User: The target is an SRPBCC domain-containing protein from a Leptospiraceae bacterium: MALLDRAKEEVRAEIYEVEVIRASVREVFEAMTNARIIDEWGAGPSRFQARPGGKFFLWDGEMFGMVCEVQAPVRIVYTLREHWWDPDWKDSMVCWTLKEVDRGTELTLSHSGLPGRKVREAHRDGWGEYFLGPMKAYLEYSRS

The starting minibinder is: MRLPSEADFDRIEEFIDRYISGSPLYPPFSFLLFKMRALASSDDEESRRALRRIRRFFRRKLRRYAERNGIDGEDVLELLD

Model: All structures and outcomes here are computed predictions, untested by experiment.

User: The first candidate puts F31→A + L32→Y into the binder. Is predicted binding worse or better?

Model: Far worse. In the binder's second helix, F31 rests against the target's W59, E62, M63 and Y130, and L32 against E62. The candidate has no reliable docked structure. Losing a ring from a largely hydrophobic patch is a plausible cause, though the bulkier tyrosine may contribute. The starting design remains the reference, meaning the best so far.

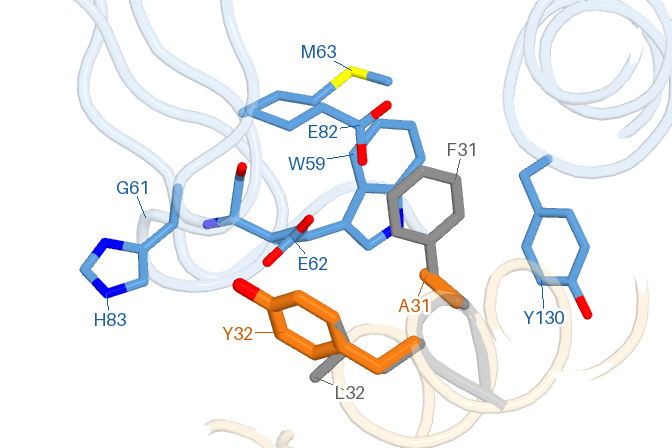
F31→A + L32→Y overlaid on the earlier design's pose near target W59, E62, M63 and Y130, with old side chains gray, new ones orange and target residues blue. Only one of the repeated predictions is pictured each time, with dashes for its possible hydrogen bonds; the discussion ignores those that don't recur across predictions.

User: Does E46→S + I54→L bring about stronger predicted binding than the reference has?

Model: No, it weakens. Both sit in the binder's third helix. Serine gives up the contact E46 makes with target G116, while leucine, like isoleucine, leans on target W84. Around target E62, binder F57 and K61 gain contact and F31 loses it. These mixed changes don't single out a cause.

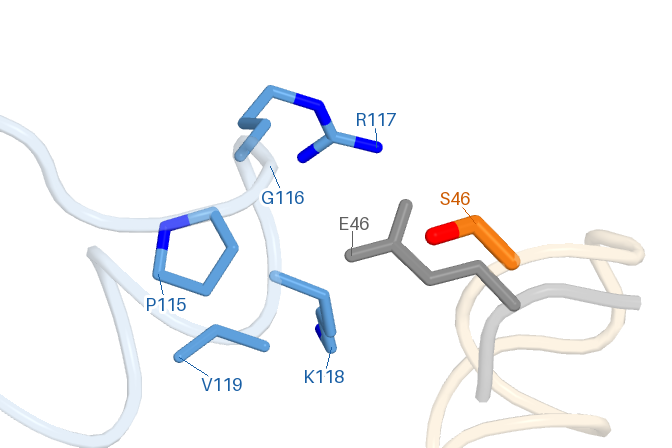
E46→S beside target P115 through V119.

User: How do the predictions classify P24→Q + I54→Y: affinity-enhancing, affinity-reducing or neutral?

Model: Affinity-reducing. Binder position 24, in a loop, only grazes target G44 and P45 with either residue. Tyrosine at 54 keeps the packing on target W84 and adds hydrogen bonds to E82 and W84. The contacts don't explain the loss, although the ring may be too bulky or the loop may need proline's rigidity.

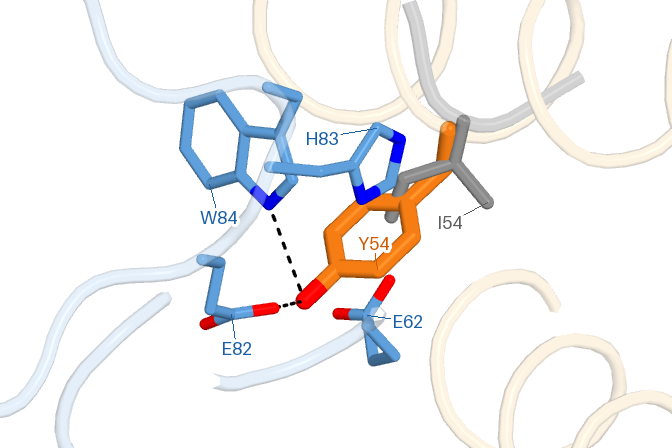
I54→Y near target E62, E82, H83 and W84.

User: Is S30→R expected to make the binder stickier?

Model: No, about equally sticky, so the reference stands. S30, in the second helix, hydrogen-bonds to target Y130, including through backbone. Arginine merely brushes that tyrosine, which suggests the bonds are dispensable or their loss is offset.

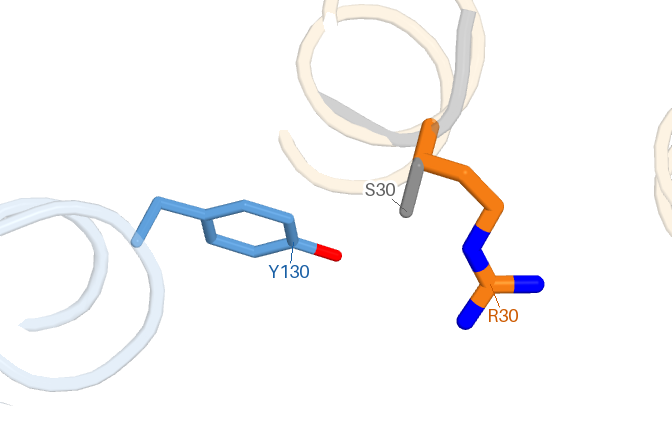
S30→R next to target Y130.

User: In which direction does A50→W + R53→M push predicted binding?

Model: Sharply downward. Both third-helix positions face target W84. Tryptophan at 50 also reaches the target's W85, W89 and V119, but methionine at 53 drops arginine's contact with target D86, and binder F34 leaves target E129. Crowding at 50 or removing a positive charge beside an aspartate could outweigh the extra packing.

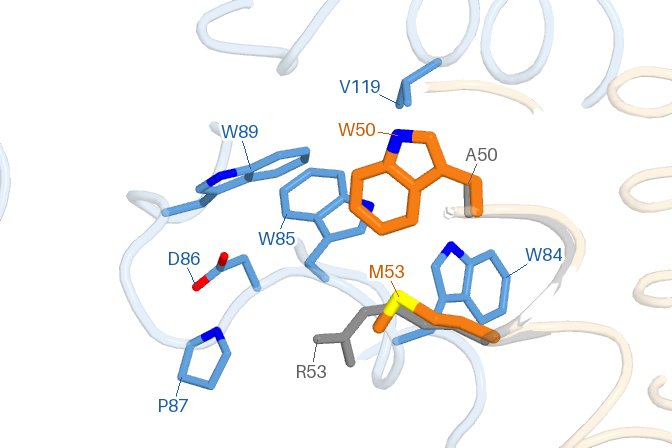
A50→W + R53→M by target W84, W85, D86, W89 and V119.

User: Is modelled binding worse or better with P28→A + K35→F?

Model: Better, and this becomes the reference. In the second helix, K35 trades its salt bridge to target E82 for a ring nestled among the target's E82, W84, A122 and H123. Alanine at 28 keeps proline's contact with target W59 but not with P45 or D60, and binder S30 loses its backbone bond. Burying the ring probably helps, and alanine suits a helix, but their contributions can't be separated.

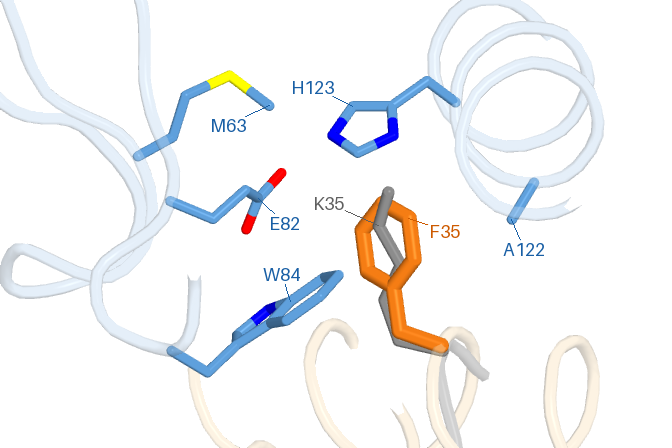
K35→F among target M63, E82, W84, A122 and H123.

User: Does F34→L strengthen predicted binding over the new reference?

Model: No, binding weakens. The second helix's F34 lies across target D125, G126 and Y130, whereas leucine contacts A122 instead. Glycine has no side chain, so G126 probably leaves a flat surface that a ring covers better. New contacts elsewhere, including binder F35 with target M63, apparently don't compensate.

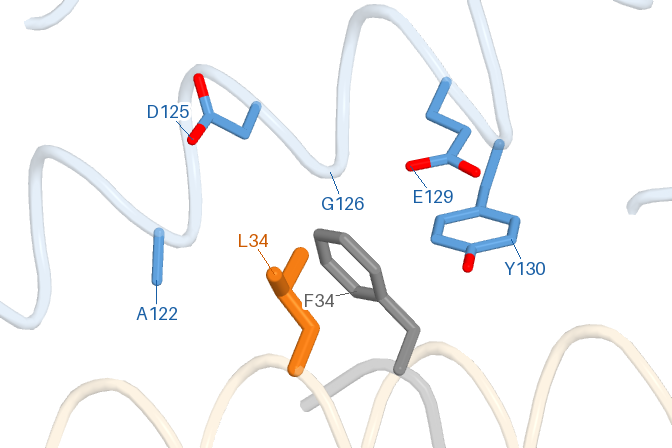
F34→L near target A122, D125, G126, E129 and Y130.

User: What is the predicted class of A28→R + S30→D?

Model: Strongly affinity-reducing. In the reference, binder A28 tucks against target W59 and S30 skims Y130. The candidate can't be placed with confidence, so its contacts are unknown. Arginine may not fit beside the tryptophan, or aspartate may be repelled by this acidic face of the target.

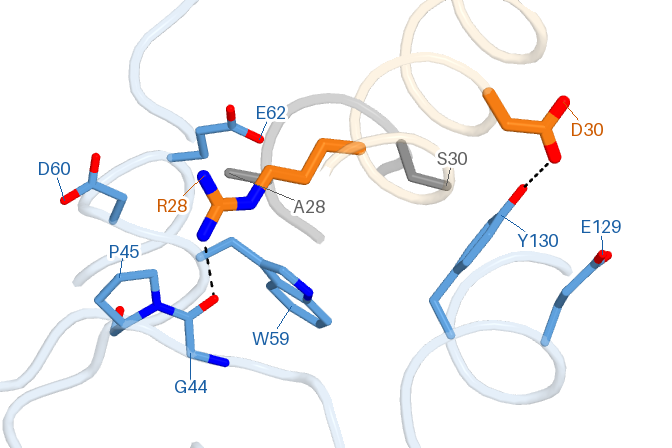
A28→R + S30→D near target W59, D60, E62, E129 and Y130.

User: Should F34→E + F35→Y make the binder stickier?

Model: No, it is predicted to be much less sticky. Glutamate at 34 holds no lasting contact, and its charge seems a poor match for target D125 and E129. Tyrosine at 35 keeps target W84 and A122 and hydrogen-bonds to E82, but loses H123. Binder S42 also leaves target K118. Given the leucine result, I suspect position 34, though both substitutions could matter.

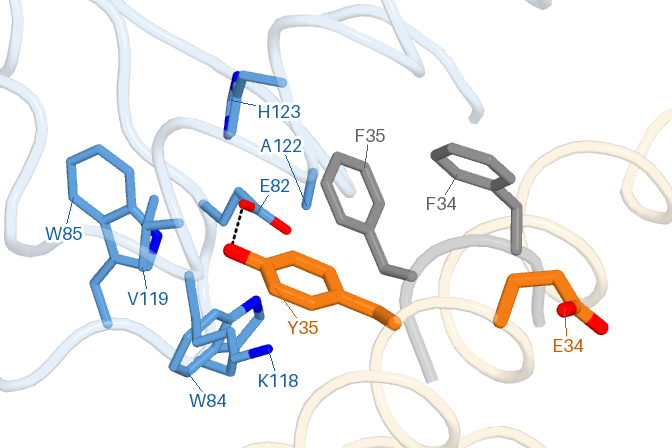
F34→E + F35→Y with target E82, W84, A122 and H123.

User: Which way does F34→T move computed binding?

Model: Steeply downward. Threonine touches target Y130 and hydrogen-bonds to it, but no longer covers D125 and G126. As this substitution comes alone, it suggests that a small polar side chain can't replace the ring's broad contact, even with a new bond.

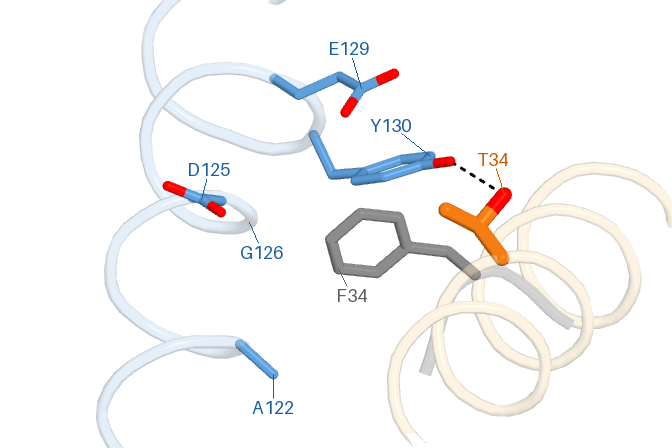
F34→T beside target D125, G126 and Y130.

User: With S42→K, is binding predicted to be worse or better?

Model: Worse. S42 sits in the loop after the binder's second helix, against target K118. Lysine keeps that contact but puts two positive charges together. Repulsion is a reasonable explanation, despite binder F35 gaining contact with target M63.

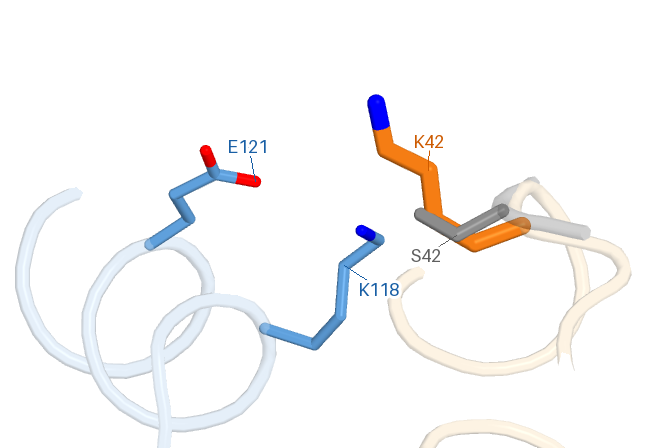
S42→K near target K118 and E121.

User: Does P24→L + K61→N give stronger predicted binding than the reference?

Model: No, far weaker. Binder P24 lies at the fringe of target G44 and P45, while K61, in the third helix, forms a salt bridge with target D60. The candidate has no trustworthy bound arrangement. Neutral asparagine can't make that salt bridge, and leucine may loosen the loop, so either could be responsible.

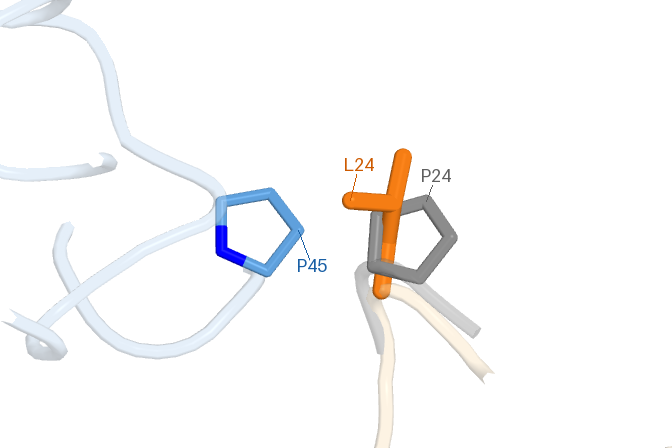
P24→L next to target P45.

User: How would you classify F34→M + A50→I from the predictions?

Model: Affinity-reducing, by a large margin. Methionine leaves the ring's site on target D125, G126 and Y130 and only skims E129. Isoleucine at 50 meets target W84, as alanine does. Binder A28 and F31 both lose target W59, while P27 picks it up, suggesting the helix shifts. A flexible chain may anchor it less well than a ring, though isoleucine's bulk could also interfere.

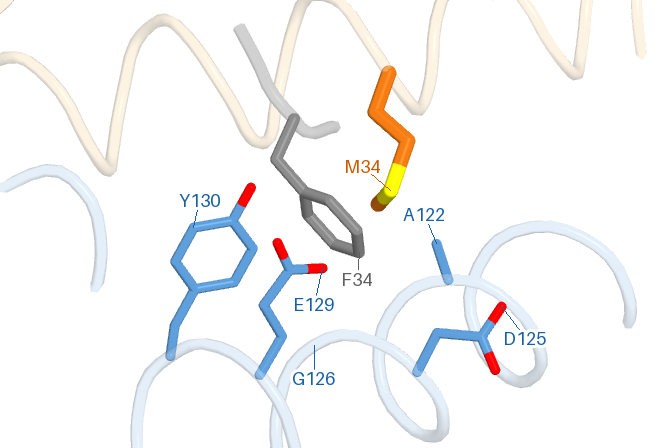
F34→M near target D125, G126, E129 and Y130.

User: Does A28→E + L32→Y make the modelled binder stickier?

Model: No, far less sticky. The reference sets binder A28 against target W59 and L32 against E62, but no dependable complex emerges for the candidate. Glutamate would bring negative charge near target D60 and E62, and tyrosine may crowd the interface. Both candidates carrying L32→Y fare badly, but each has another suspect substitution.

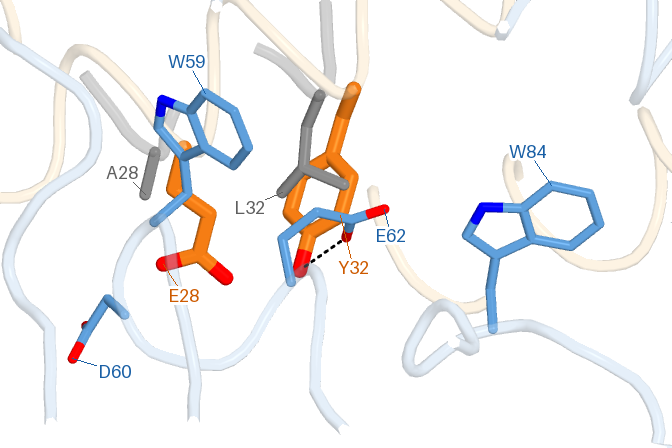
A28→E + L32→Y near target W59, D60, E62 and W84.

User: In which direction does S30→R push predicted binding on the present reference?

Model: Upward, so it joins P28→A + K35→F in the reference. Serine and arginine both only graze target Y130, so the contacts don't explain the gain. Serine has already lost its backbone bond here, perhaps making it cheaper to replace, and arginine may suit the acidic surroundings. The same substitution is neutral in the starting design, so its value seems to depend on its neighbours.

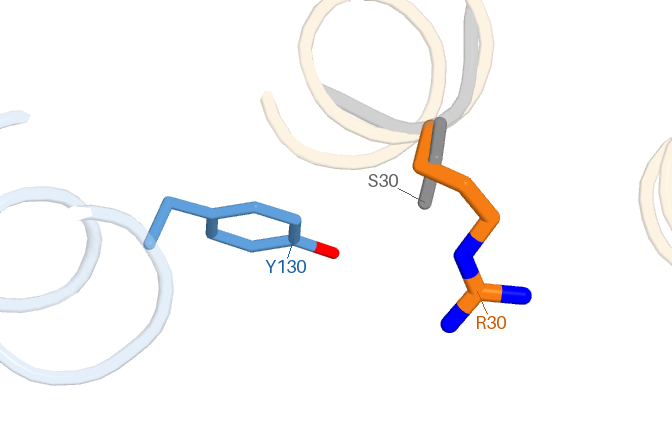
S30→R beside target Y130.

User: Is expected binding worse or better with P24→M + S41→A?

Model: Much worse. Methionine brushes target D39 as well as the G44 and P45 that proline skims. Binder position 41, in the second helix, has no stable contact either way. Elsewhere, binder F35 gains target M63 but loses W84, and binder E46 loses target W89. The effect looks indirect, perhaps through a change in loop shape.

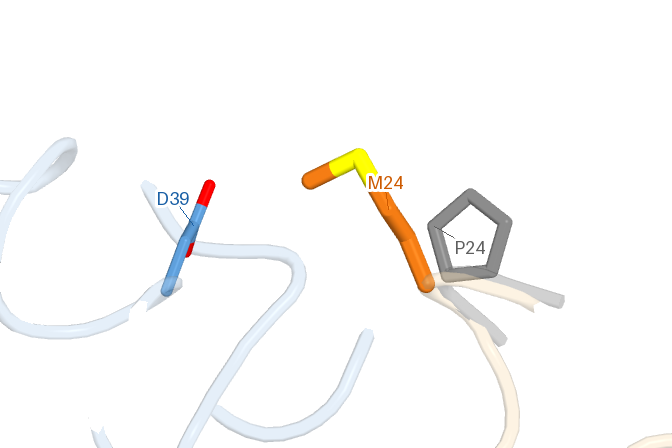
P24→M near target D39.

User: Does F34→N yield stronger computed binding than the reference?

Model: No, it weakens greatly. Asparagine retains target Y130 but gives up D125 and G126. Binder L39 and E46 also lose target W84 and W89, respectively. As with threonine, a short polar group appears unable to cover this surface, and the effect spreads along the interface.

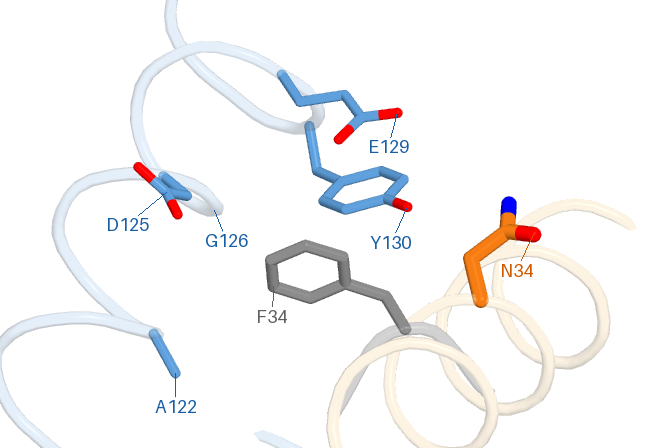
F34→N by target D125, G126 and Y130.

User: Which predicted class does I54→V + F57→V fall into?

Model: Affinity-enhancing, and both substitutions enter the reference. On the third helix, V54 keeps isoleucine's contact with target W84, while V57 keeps phenylalanine's with H83 and adds W84. Binder A38 and K61 gain target A122 and E62, respectively, although binder E46 loses target W89. Smaller side chains may let the helices settle closer, but neither valine is tested alone.

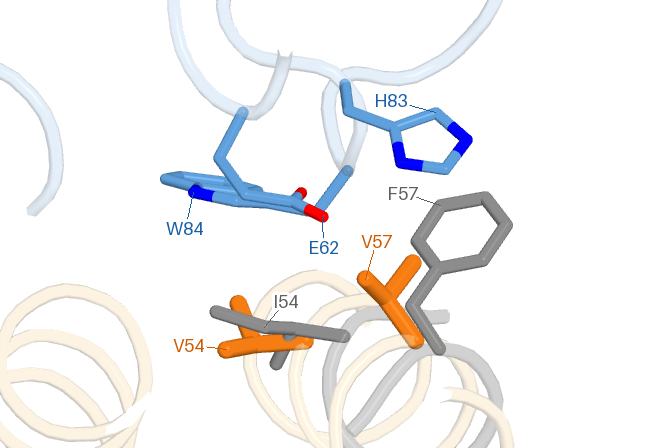
I54→V + F57→V against target E62, H83 and W84.

User: Is R11→A + L39→F predicted to make the binder stickier?

Model: No, about equally sticky, and it isn't kept. Position 11, in the binder's first helix, makes no lasting contact with either residue. In the second helix, phenylalanine at 39 keeps target W84 and adds V119 and A122, while binder A38 loses A122. Target K118 exchanges binder S42 for E46 and a salt bridge with binder D44. The gains and losses seem to cancel.

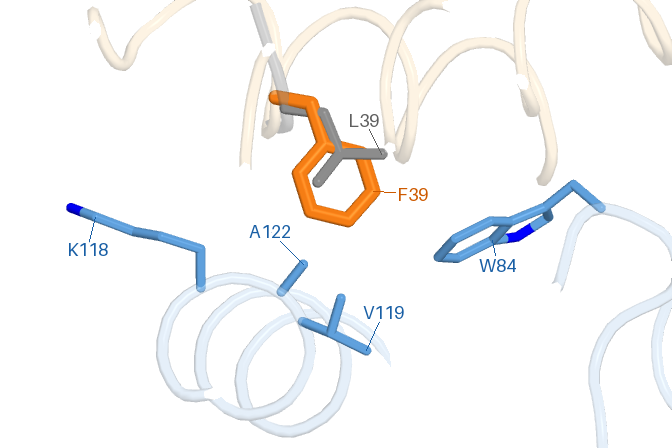
L39→F among target W84, K118, V119 and A122.

User: Which design is best overall, and what does this target want from a binder?

Model: The best carries P28→A + S30→R + K35→F + I54→V + F57→V. It is predicted to bind far better than the starting design, with a confidently modelled interface.

Its sequence is: MRLPSEADFDRIEEFIDRYISGSPLYPAFRFLLFFMRALASSDDEESRRALRRVRRVFRRKLRRYAERNGIDGEDVLELLD

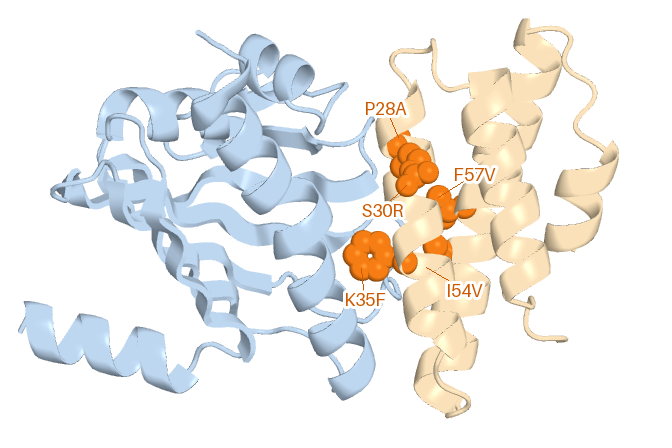
The whole final complex, with the target pale blue, the binder pale orange and side chains that differ from the start as orange spheres.

The predictions favor three phenylalanines on the binder's second helix: F31 against target W59, M63 and Y130, F34 across target A122, D125, G126 and Y130, and F35 among target E82, W84, A122 and H123. The evidence is firmest at 34, where leucine, threonine and asparagine each lower predicted binding on their own.

Around target H83 and W84, they favor modest hydrophobic side chains, with the binder's L39, V54 and V57 making contact and A50 staying small. Alanine at binder 28 and leucine at 32 suit target W59 and E62. Positive residues complement the acidic edges, with binder R53 pairing with target D86, and K61 with D60 and E62. Arginine is also favored at binder 30, despite little direct contact, and serine at 42 hydrogen-bonds to target K118.

The predictions argue against shrinking F34 or placing lysine opposite target K118. More tentatively, since these substitutions only come in pairs, they discourage replacing binder P24, F31, R53 or K61, putting charge at 28 or an acid at 30, and adding bulk at 32, 50 or 54. Extra contacts or hydrogen bonds alone don't reliably improve predicted binding.